User: The target is Transcription regulator PadR N-terminal domain-containing protein.

Target sequence: MLRRIILGFMGLHILYHASREPITGAFIMKELERHGYNVSPGTIYPLLRKMESSGLLKSRWEVRNGRKVRIYEITQEGLKLLEEGRKKVRELCNEILGEKK

Starting minibinder: SDEEELGVSDEELLAMMGPKMRPHVARALRLERRAEKRGGMDEETMAAFMEVIRLHAEATYEAIVLQ

Modelled complex:
């Protein structure tokens, strides 16, 4: 159970970044590190594929410097989930942390 | 079932945590295993989970709400 809760928070971080611009696995590993998550390639790529199979992300291949790179973009369903996640995180912080805005 | 875990072990989960979160997550994982053997959550385990949730919610709030 705890594992799902933590991965759920990480998923919201991923959706947030994908809502601002198309992302790669390398990009999101770097951004998650800024938020205290040291995520390996062996963890991030399966997670991104899972989010895609769930309809939250979509992806395409690009060729960069002779190598294929997968680019992820947020879907409409992903945007809906992100907005609900923002509301729930705000509510949770207000209840647990008191009068935080 | 594989959806629940996403193939992330307890060791991998702990390795992802920074130094501020890791002790809280480690404690909560130990108490979760104890609660599973007992067939239910006790108040100590729930309190440990709530502390982990609090830390992650605060970090997530700062990252995706306050922007």
């Amino acid at each position: 159970m705890l594992r799902r809760i933590i991965l759920g928070f990480m998923g919201l971080h991923i959706l947030y970044h994908a809502s601002r611009e198309p992302i790669t696995g390398a990009f999101i590993m770097k951004e998650l590190e800024r938020h205290g998550y040291n995520v390996s390639p062996g963890t991030i790529y399966p997670l991104l594929r899972k989010m895609e199979s769930s309809g939250l992300l979509k992806s395409r291949w690009e060729v960069r410097n002779g190598r294929k790179v997968r680019i992820y973009e947020i879907t409409q369903e992903g945007l809906k989930l992100l907005e609900e996640g923002r509301k729930k995180v705000r509510e949770l912080c207000n209840e647990i942390l008191g009068e935080k805005k | 079932s594989d959806e629940e875990e996403l193939g992330v072990s307890d060791e991998e989960l702990l390795a992802m945590m920074g130094p501020k979160m890791r002790p809280h997550v480690a404690r909560a994982l130990r108490l979760e295993r104890r609660a599973e053997k007992r067939g239910g959550m006790d108040e100590e385990t729930m309190a440990a989970f709530m502390e982990v949730i609090r830390l992650h919610a605060e970090a997530t709030y700062e990252a995706i709400v306050l922007q």

Advisor: All structures and shifts in binding described here are a computational model's predictions, not measurements.

User: The first mutant changes the binder with S9V and V52L. Loop residue Ser9 grazes the target's Arg3, and Val52, in helix 3, sits against its Leu2 and Ile6. What happens?

Advisor: Predicted affinity falls sharply, so the starting design remains the running best. The mutant has no reliably modelled placement, and so no contacts to read. Leucine may crowd a site that fits valine, though either change could be responsible.

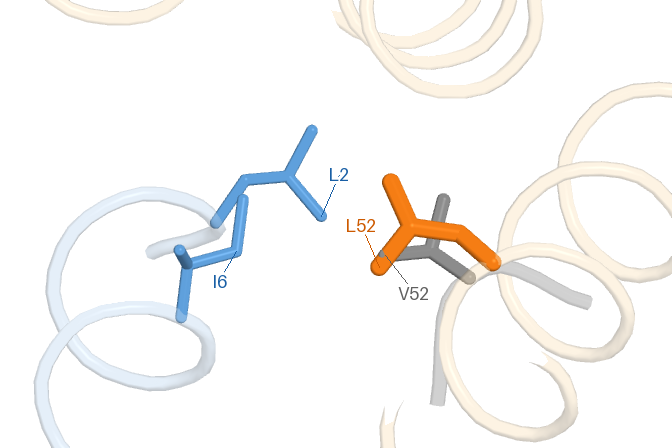
V52L beside the target's Leu2 and Ile6, with the old side chain gray, the new one orange and target residues blue. Only one of the repeated predictions is pictured each time, with dashes for its possible hydrogen bonds; a bond that most other predictions lack is treated as absent in the text.

User: What about A28L with M50A? Ala28, in helix 2, brushes the target's Leu2, while Met50, in helix 3, rests on its Ile96.

Advisor: The predicted effect is strongly negative, and both are dropped. Again the complex is too uncertain to interpret. Added bulk at position 28 or lost hydrophobic contact at 50 might explain it.

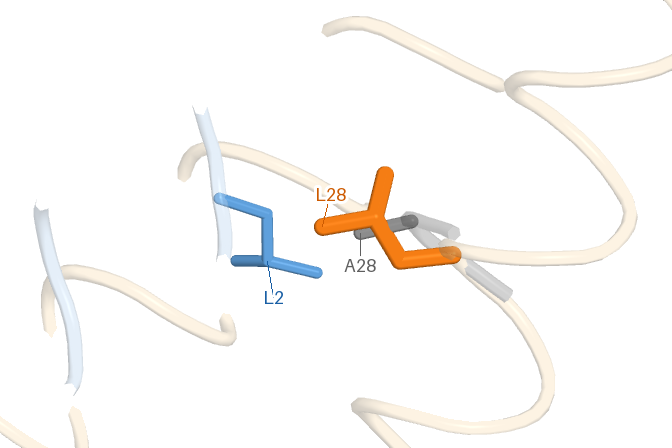
A28L next to the target's Leu2.

User: Next are A63Y and I64R in helix 3. Ala63 touches the target's His35. Ile64 lies against target Leu12, Tyr16 and Arg86, and its backbone hydrogen-bonds to that arginine.

Advisor: Predicted affinity falls, and neither stays. Tyr63 reaches the target's Tyr16, His17 and His35 and hydrogen-bonds to its Glu31, but Arg64 only skims Tyr16. The binder shifts, losing contacts with target Asn38, Leu92 and Leu97. Giving up a well-seated isoleucine plausibly outweighs the tyrosine's gains.

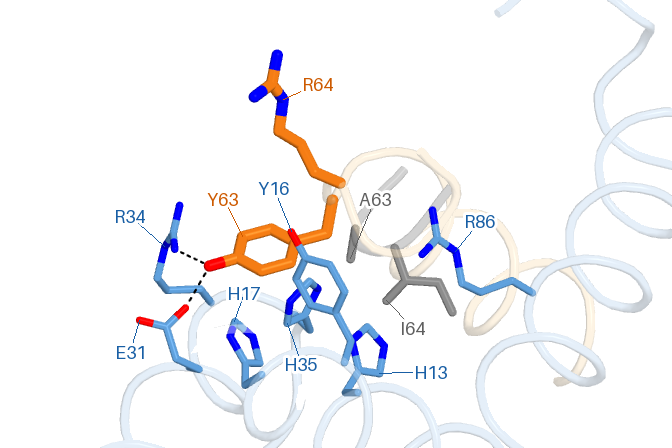
A63Y and I64R among the target's Tyr16, His17, Glu31, His35 and Arg86.

User: And R54P with A57G, in the same helix? Arg54 leans on the target's Ile96 and Leu97, and Ala57 on its Phe9 and Leu92.

Advisor: This pair brings a large fall in predicted affinity and is discarded. No dependable bound structure emerges. Proline interrupts helical hydrogen bonding and glycine loosens the backbone, so the pair probably destabilizes the binder's main contact helix.

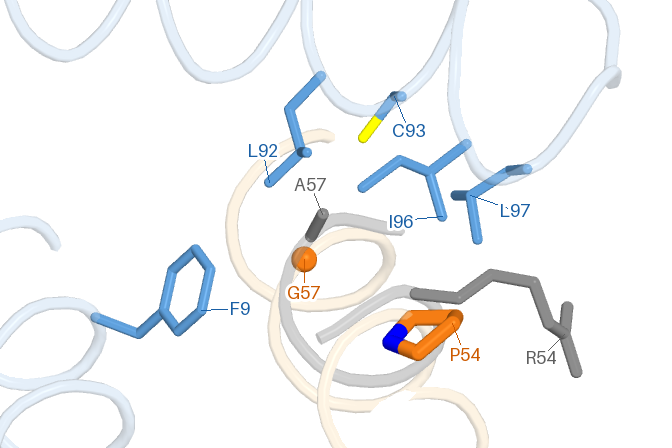
R54P and A57G facing the target's Phe9, Leu92, Ile96 and Leu97.

User: How do M16L and A57I fare? Met16, in helix 1, contacts the target's Met10, Asn38 and Val39, with a backbone-to-backbone hydrogen bond to Asn38. Ala57 meets target Phe9 and Leu92.

Advisor: Their predicted effect is negative, leaving the running best unchanged. Leu16 keeps the backbone bond but trades packing against target Asn38 for Thr43. Ile57 adds the target's Cys93, while binder Met50 loses target Ile96. With position 57 enlarged, helix 3 may sit less snugly, though the contacts give no clear cause.

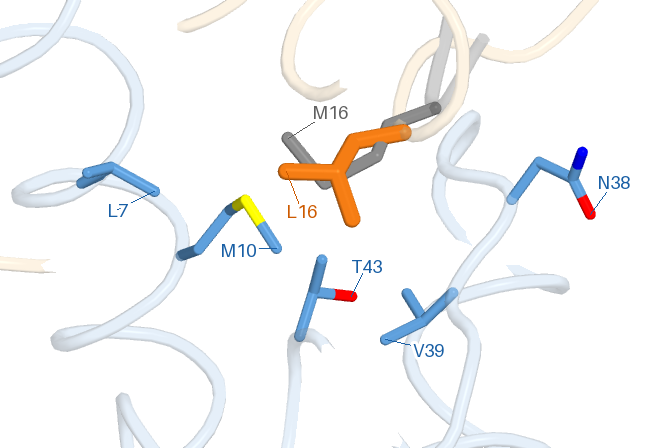
M16L near the target's Met10, Asn38, Val39 and Thr43.

User: Then come V8I and M21Y. Loop residue Val8 touches the target's Leu7 and hydrogen-bonds through its backbone to target Arg3. Met21, in helix 2, has no lasting contact.

Advisor: Predicted affinity rises, and this mutant becomes the running best. Ile8 preserves valine's contacts, while Tyr21 settles against the target's Gly36 and Tyr37. Binder Met17 also gains target Ile6, although some other contacts fade. An aromatic ring covering that target loop is a plausible reason, but the changes are not separated.

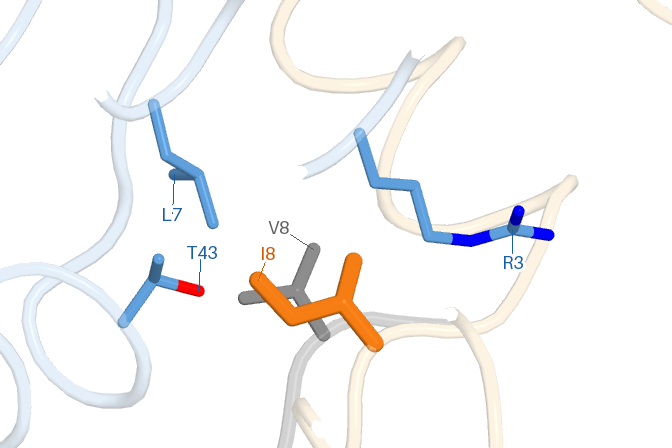
V8I with the target's Arg3, Leu7 and Thr43.

User: What do E3G and E58N do on that background? Loop residue Glu3 forms a salt bridge with the target's Arg3, and Glu58, in helix 3, touches its Leu97.

Advisor: Predicted affinity holds about level, so neither is adopted. Gly3 has only a faint contact with target Arg3, and Asn58 with target Cys93. Binder Leu6 moves from the target's Arg3 and Arg4 to its Pro46. The opening loop seems able to rearrange at little cost.

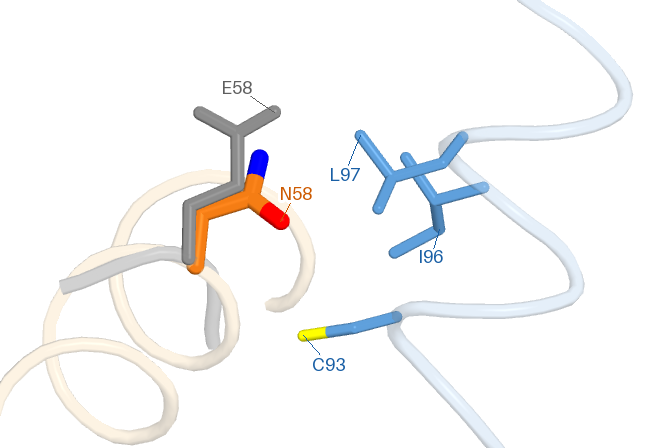
E58N near the target's Cys93, Ile96 and Leu97.

User: Suppose Y21L is paired with A63E. Tyr21 covers the target's Gly36 and Tyr37, and Ala63 now only brushes its His13, Tyr16 and His35.

Advisor: Here predicted affinity falls, and the pair is set aside. Leu21 touches the same loop residues. Glu63 hydrogen-bonds to the target's His13, His17 and His35, but lies near its negatively charged Glu31. Losing the ring or bringing like charges together could outweigh those bonds.

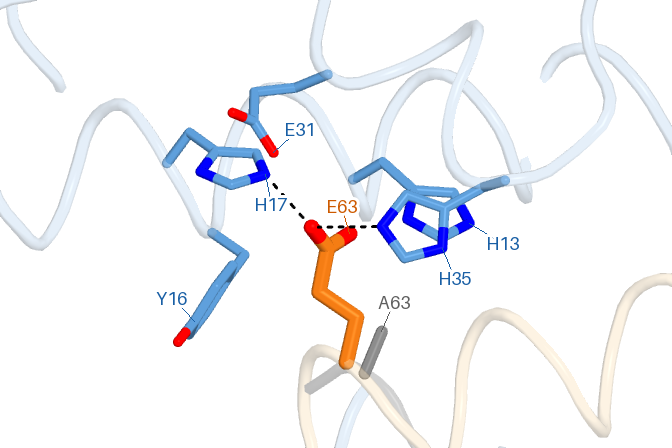
A63E among the target's His13, Tyr16, His17, Glu31 and His35.

User: What of L29F and Q67I? Leu29, in helix 2, contacts the target's Leu2, and the terminal Gln67 grazes its Tyr16.

Advisor: The predicted effect is negative, so the running best stands. Phe29 still meets target Leu2, and Ile67 sits more firmly on target Tyr16. Elsewhere, binder Glu3 and Leu6 lose the target's Arg3. Similar losses accompany E3G with no net penalty, so the contacts leave this result unexplained.

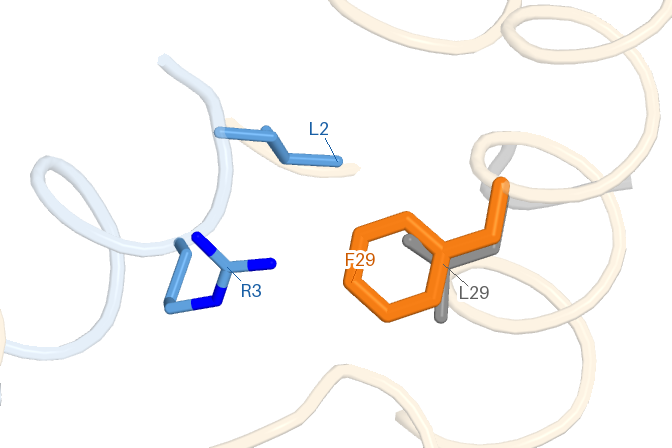
L29F beside the target's Leu2 and Arg3.

User: Another mutant carries K20L and F49H. Loop residue Lys20 skims the target's His35, while Phe49, in helix 3, lies against its Met1 and Leu2.

Advisor: Predicted affinity is essentially unchanged, and neither is kept. Both new side chains lack a persistent target contact, while binder Ala15 gains a backbone hydrogen bond to target Asn38 and binder Met16 regains target Met10. Either the phenylalanine contributes little or these gains compensate.

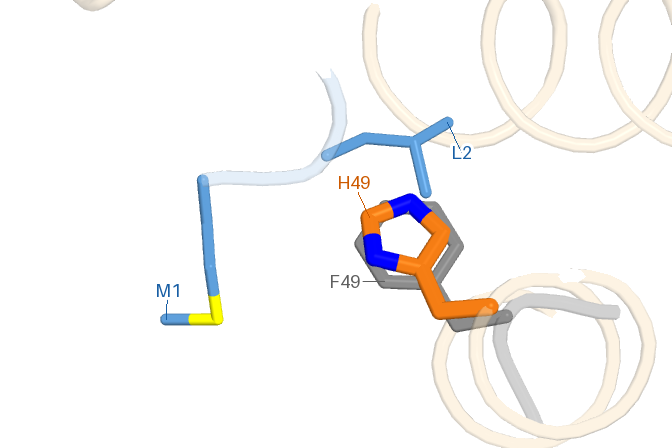
F49H near the target's Met1 and Leu2.

User: And K20F with Y61M? Lys20 has that light touch on target His35. Tyr61, in helix 3, contacts the target's Val89, Arg90, Cys93 and Lys101, hydrogen-bonding to the lysine's backbone.

Advisor: The predicted effect is neutral, and the running best is retained. Phe20 finds no stable partner. Met61 keeps target Val89, Arg90 and Cys93 but gives up Lys101, suggesting that covering this patch matters more than bonding to the target's tail.

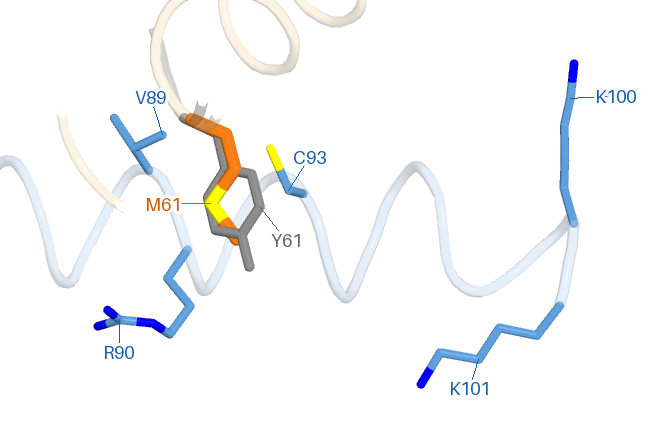
Y61M with the target's Val89, Arg90, Cys93 and Lys101.

User: How about E5D and A59D? Loop residue Glu5 makes a salt bridge with the target's Arg4, and Ala59, in helix 3, lightly touches its His13.

Advisor: The predicted effect is positive, and both enter the running best. Asp5 touches target Arg4 without the salt bridge, and binder Leu6 moves onto target Pro46 and Leu47. Asp59 hydrogen-bonds to the target's His13 and His35. A carboxylate can accept hydrogen bonds from histidines, which may drive the gain, although the rearranged loop could contribute.

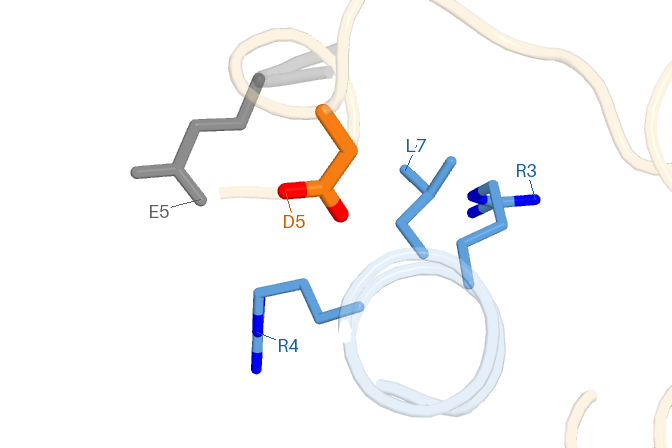
E5D near the target's Arg3, Arg4 and Leu7, with the old binder laid onto the new pose.

User: Now E4D comes with A63E. Loop residue Glu4 grazes the target's Lys50, and Ala63 still brushes its His13, Tyr16 and His35.

Advisor: Predicted affinity rises, making this the running best. Asp4 forms a salt bridge with target Lys50, and binder Asp5 gains one with target Arg3. Glu63 again bonds to the target's His13, His17 and His35, despite its nearby Glu31. Acids meeting lysine, arginine and histidine plausibly explain the gain. The earlier fall with A63E may therefore reflect Y21L, though the background also differs.

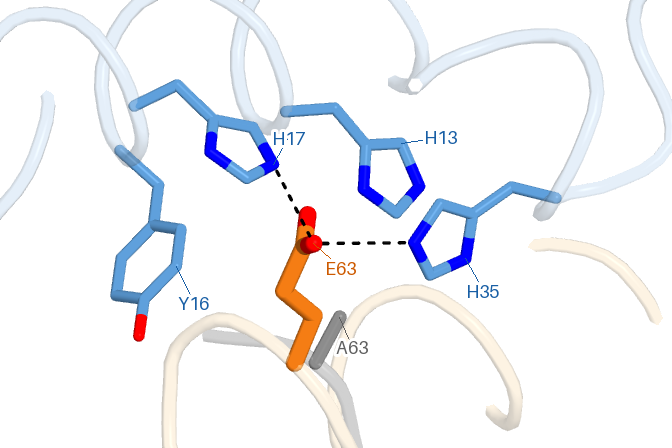
A63E facing the target's His13, Tyr16, His17 and His35.

User: What follows from L6E and R54A? Loop residue Leu6 rests on the target's Pro46 and Leu47, and Arg54 on its Ile96.

Advisor: A fall in predicted affinity leaves both out. Glu6 pairs with the target's Lys50, but binder Asp4 loses its own bridge to that lysine, and Ala54 hardly reaches target Ile96. The mutant seems to swap one salt bridge for another while surrendering hydrophobic contact.

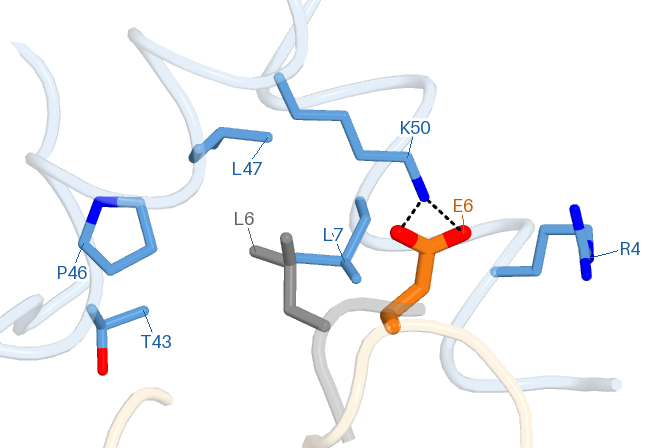
L6E near the target's Leu7, Pro46, Leu47 and Lys50.

User: Consider E32A and D59K. Glu32, in helix 2, skims the target's Met1 and Leu2, and Asp59 hydrogen-bonds to its His13 and His35.

Advisor: Their predicted effect is negative, so Glu32 and Asp59 remain. Ala32 loses touch with the target. Lys59 still lies against target His35 but makes neither hydrogen bond. This supports a preference for an acid here, without isolating it.

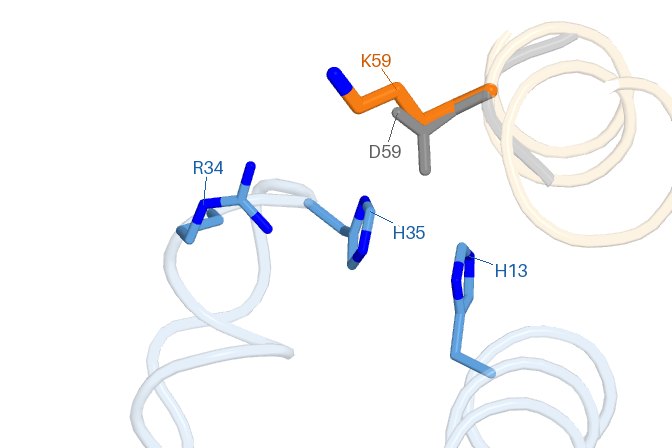
D59K beside the target's His13, Arg34 and His35.

User: What about D4K with I64Y? Asp4 bridges to the target's Lys50. Ile64 nestles among target Leu12, Tyr16, Leu82 and Arg86, with a backbone bond to the arginine.

Advisor: Predicted affinity falls steeply, and the running best is unaltered. Lys4 loses the salt bridge, and neighboring binder loop contacts go too. Tyr64 keeps the backbone bond and hydrogen-bonds to the target's His13, His17 and His35, but leaves its Leu12 and Leu82. Both the charge reversal and the vacated hydrophobic site are plausible costs.

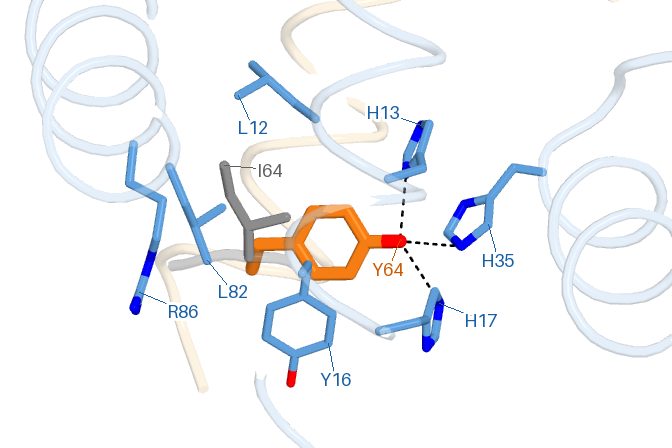
I64Y among the target's Leu12, His13, Tyr16, His17, His35, Leu82 and Arg86.

User: And Y21F with H56M? Tyr21 covers the target's Gly36 and Tyr37 and now hydrogen-bonds to the backbone of its His35. His56, in helix 3, contacts target Ile6, Phe9 and Tyr37, hydrogen-bonding to the tyrosine.

Advisor: Predicted affinity scarcely moves, so neither is carried forward. Phe21 and Met56 preserve the packing without those hydrogen bonds, suggesting that filling these sites matters more than polar bonding.

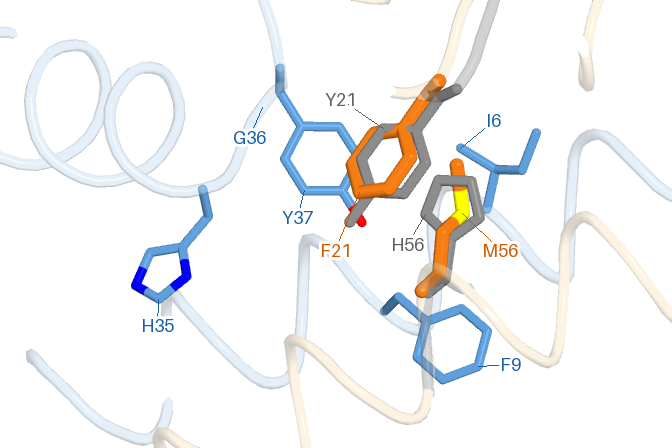
Y21F and H56M with the target's Ile6, Phe9, His35, Gly36 and Tyr37.

User: Which design is best overall, and what does this target want?

Advisor: The best carries E4D, E5D, V8I, M21Y, A59D and A63E. Its predicted affinity is far above the start's, and its interface is confidently modelled.

Final sequence: SDEDDLGISDEELLAMMGPKYRPHVARALRLERRAEKRGGMDEETMAAFMEVIRLHAEDTYEEIVLQ

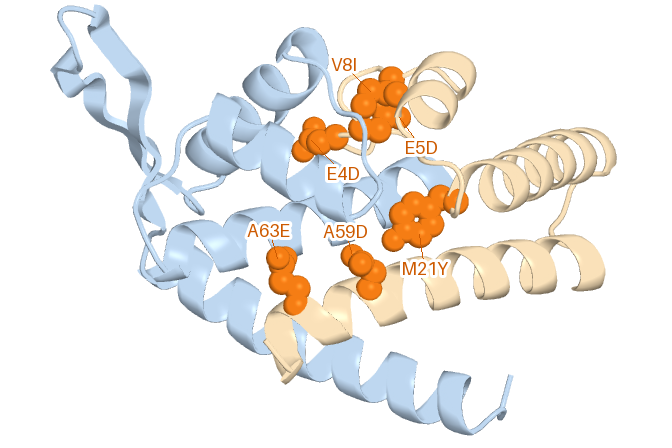
The final complex, with the target pale blue, the binder pale orange and side chains that differ from the start as orange spheres.

Since changes come in pairs, single-position preferences are inferences. The predictions favor an intact helix 3 carrying much of the interface: binder Val52 against target Leu2 and Ile6, a small Ala57 against target Phe9, and Ile64 beside target Leu12 and Leu82. Long side chains at binder positions 50 and 54 cover target Ile96, while 56 and 61 appear to accept methionine.

They also favor acids at binder positions 59 and 63, facing the target's histidines, and at 4 and 5, near its Lys50 and Arg3. Binder position 21 suits an aromatic ring over target Gly36 and Tyr37, and position 6 a hydrophobic side chain against target Pro46 and Leu47.

The modelled results argue against proline or glycine within helix 3, extra bulk at binder positions 52 and 57, lysine at 4 or 59, and arginine or tyrosine at 64, even when a replacement offers new hydrogen bonds.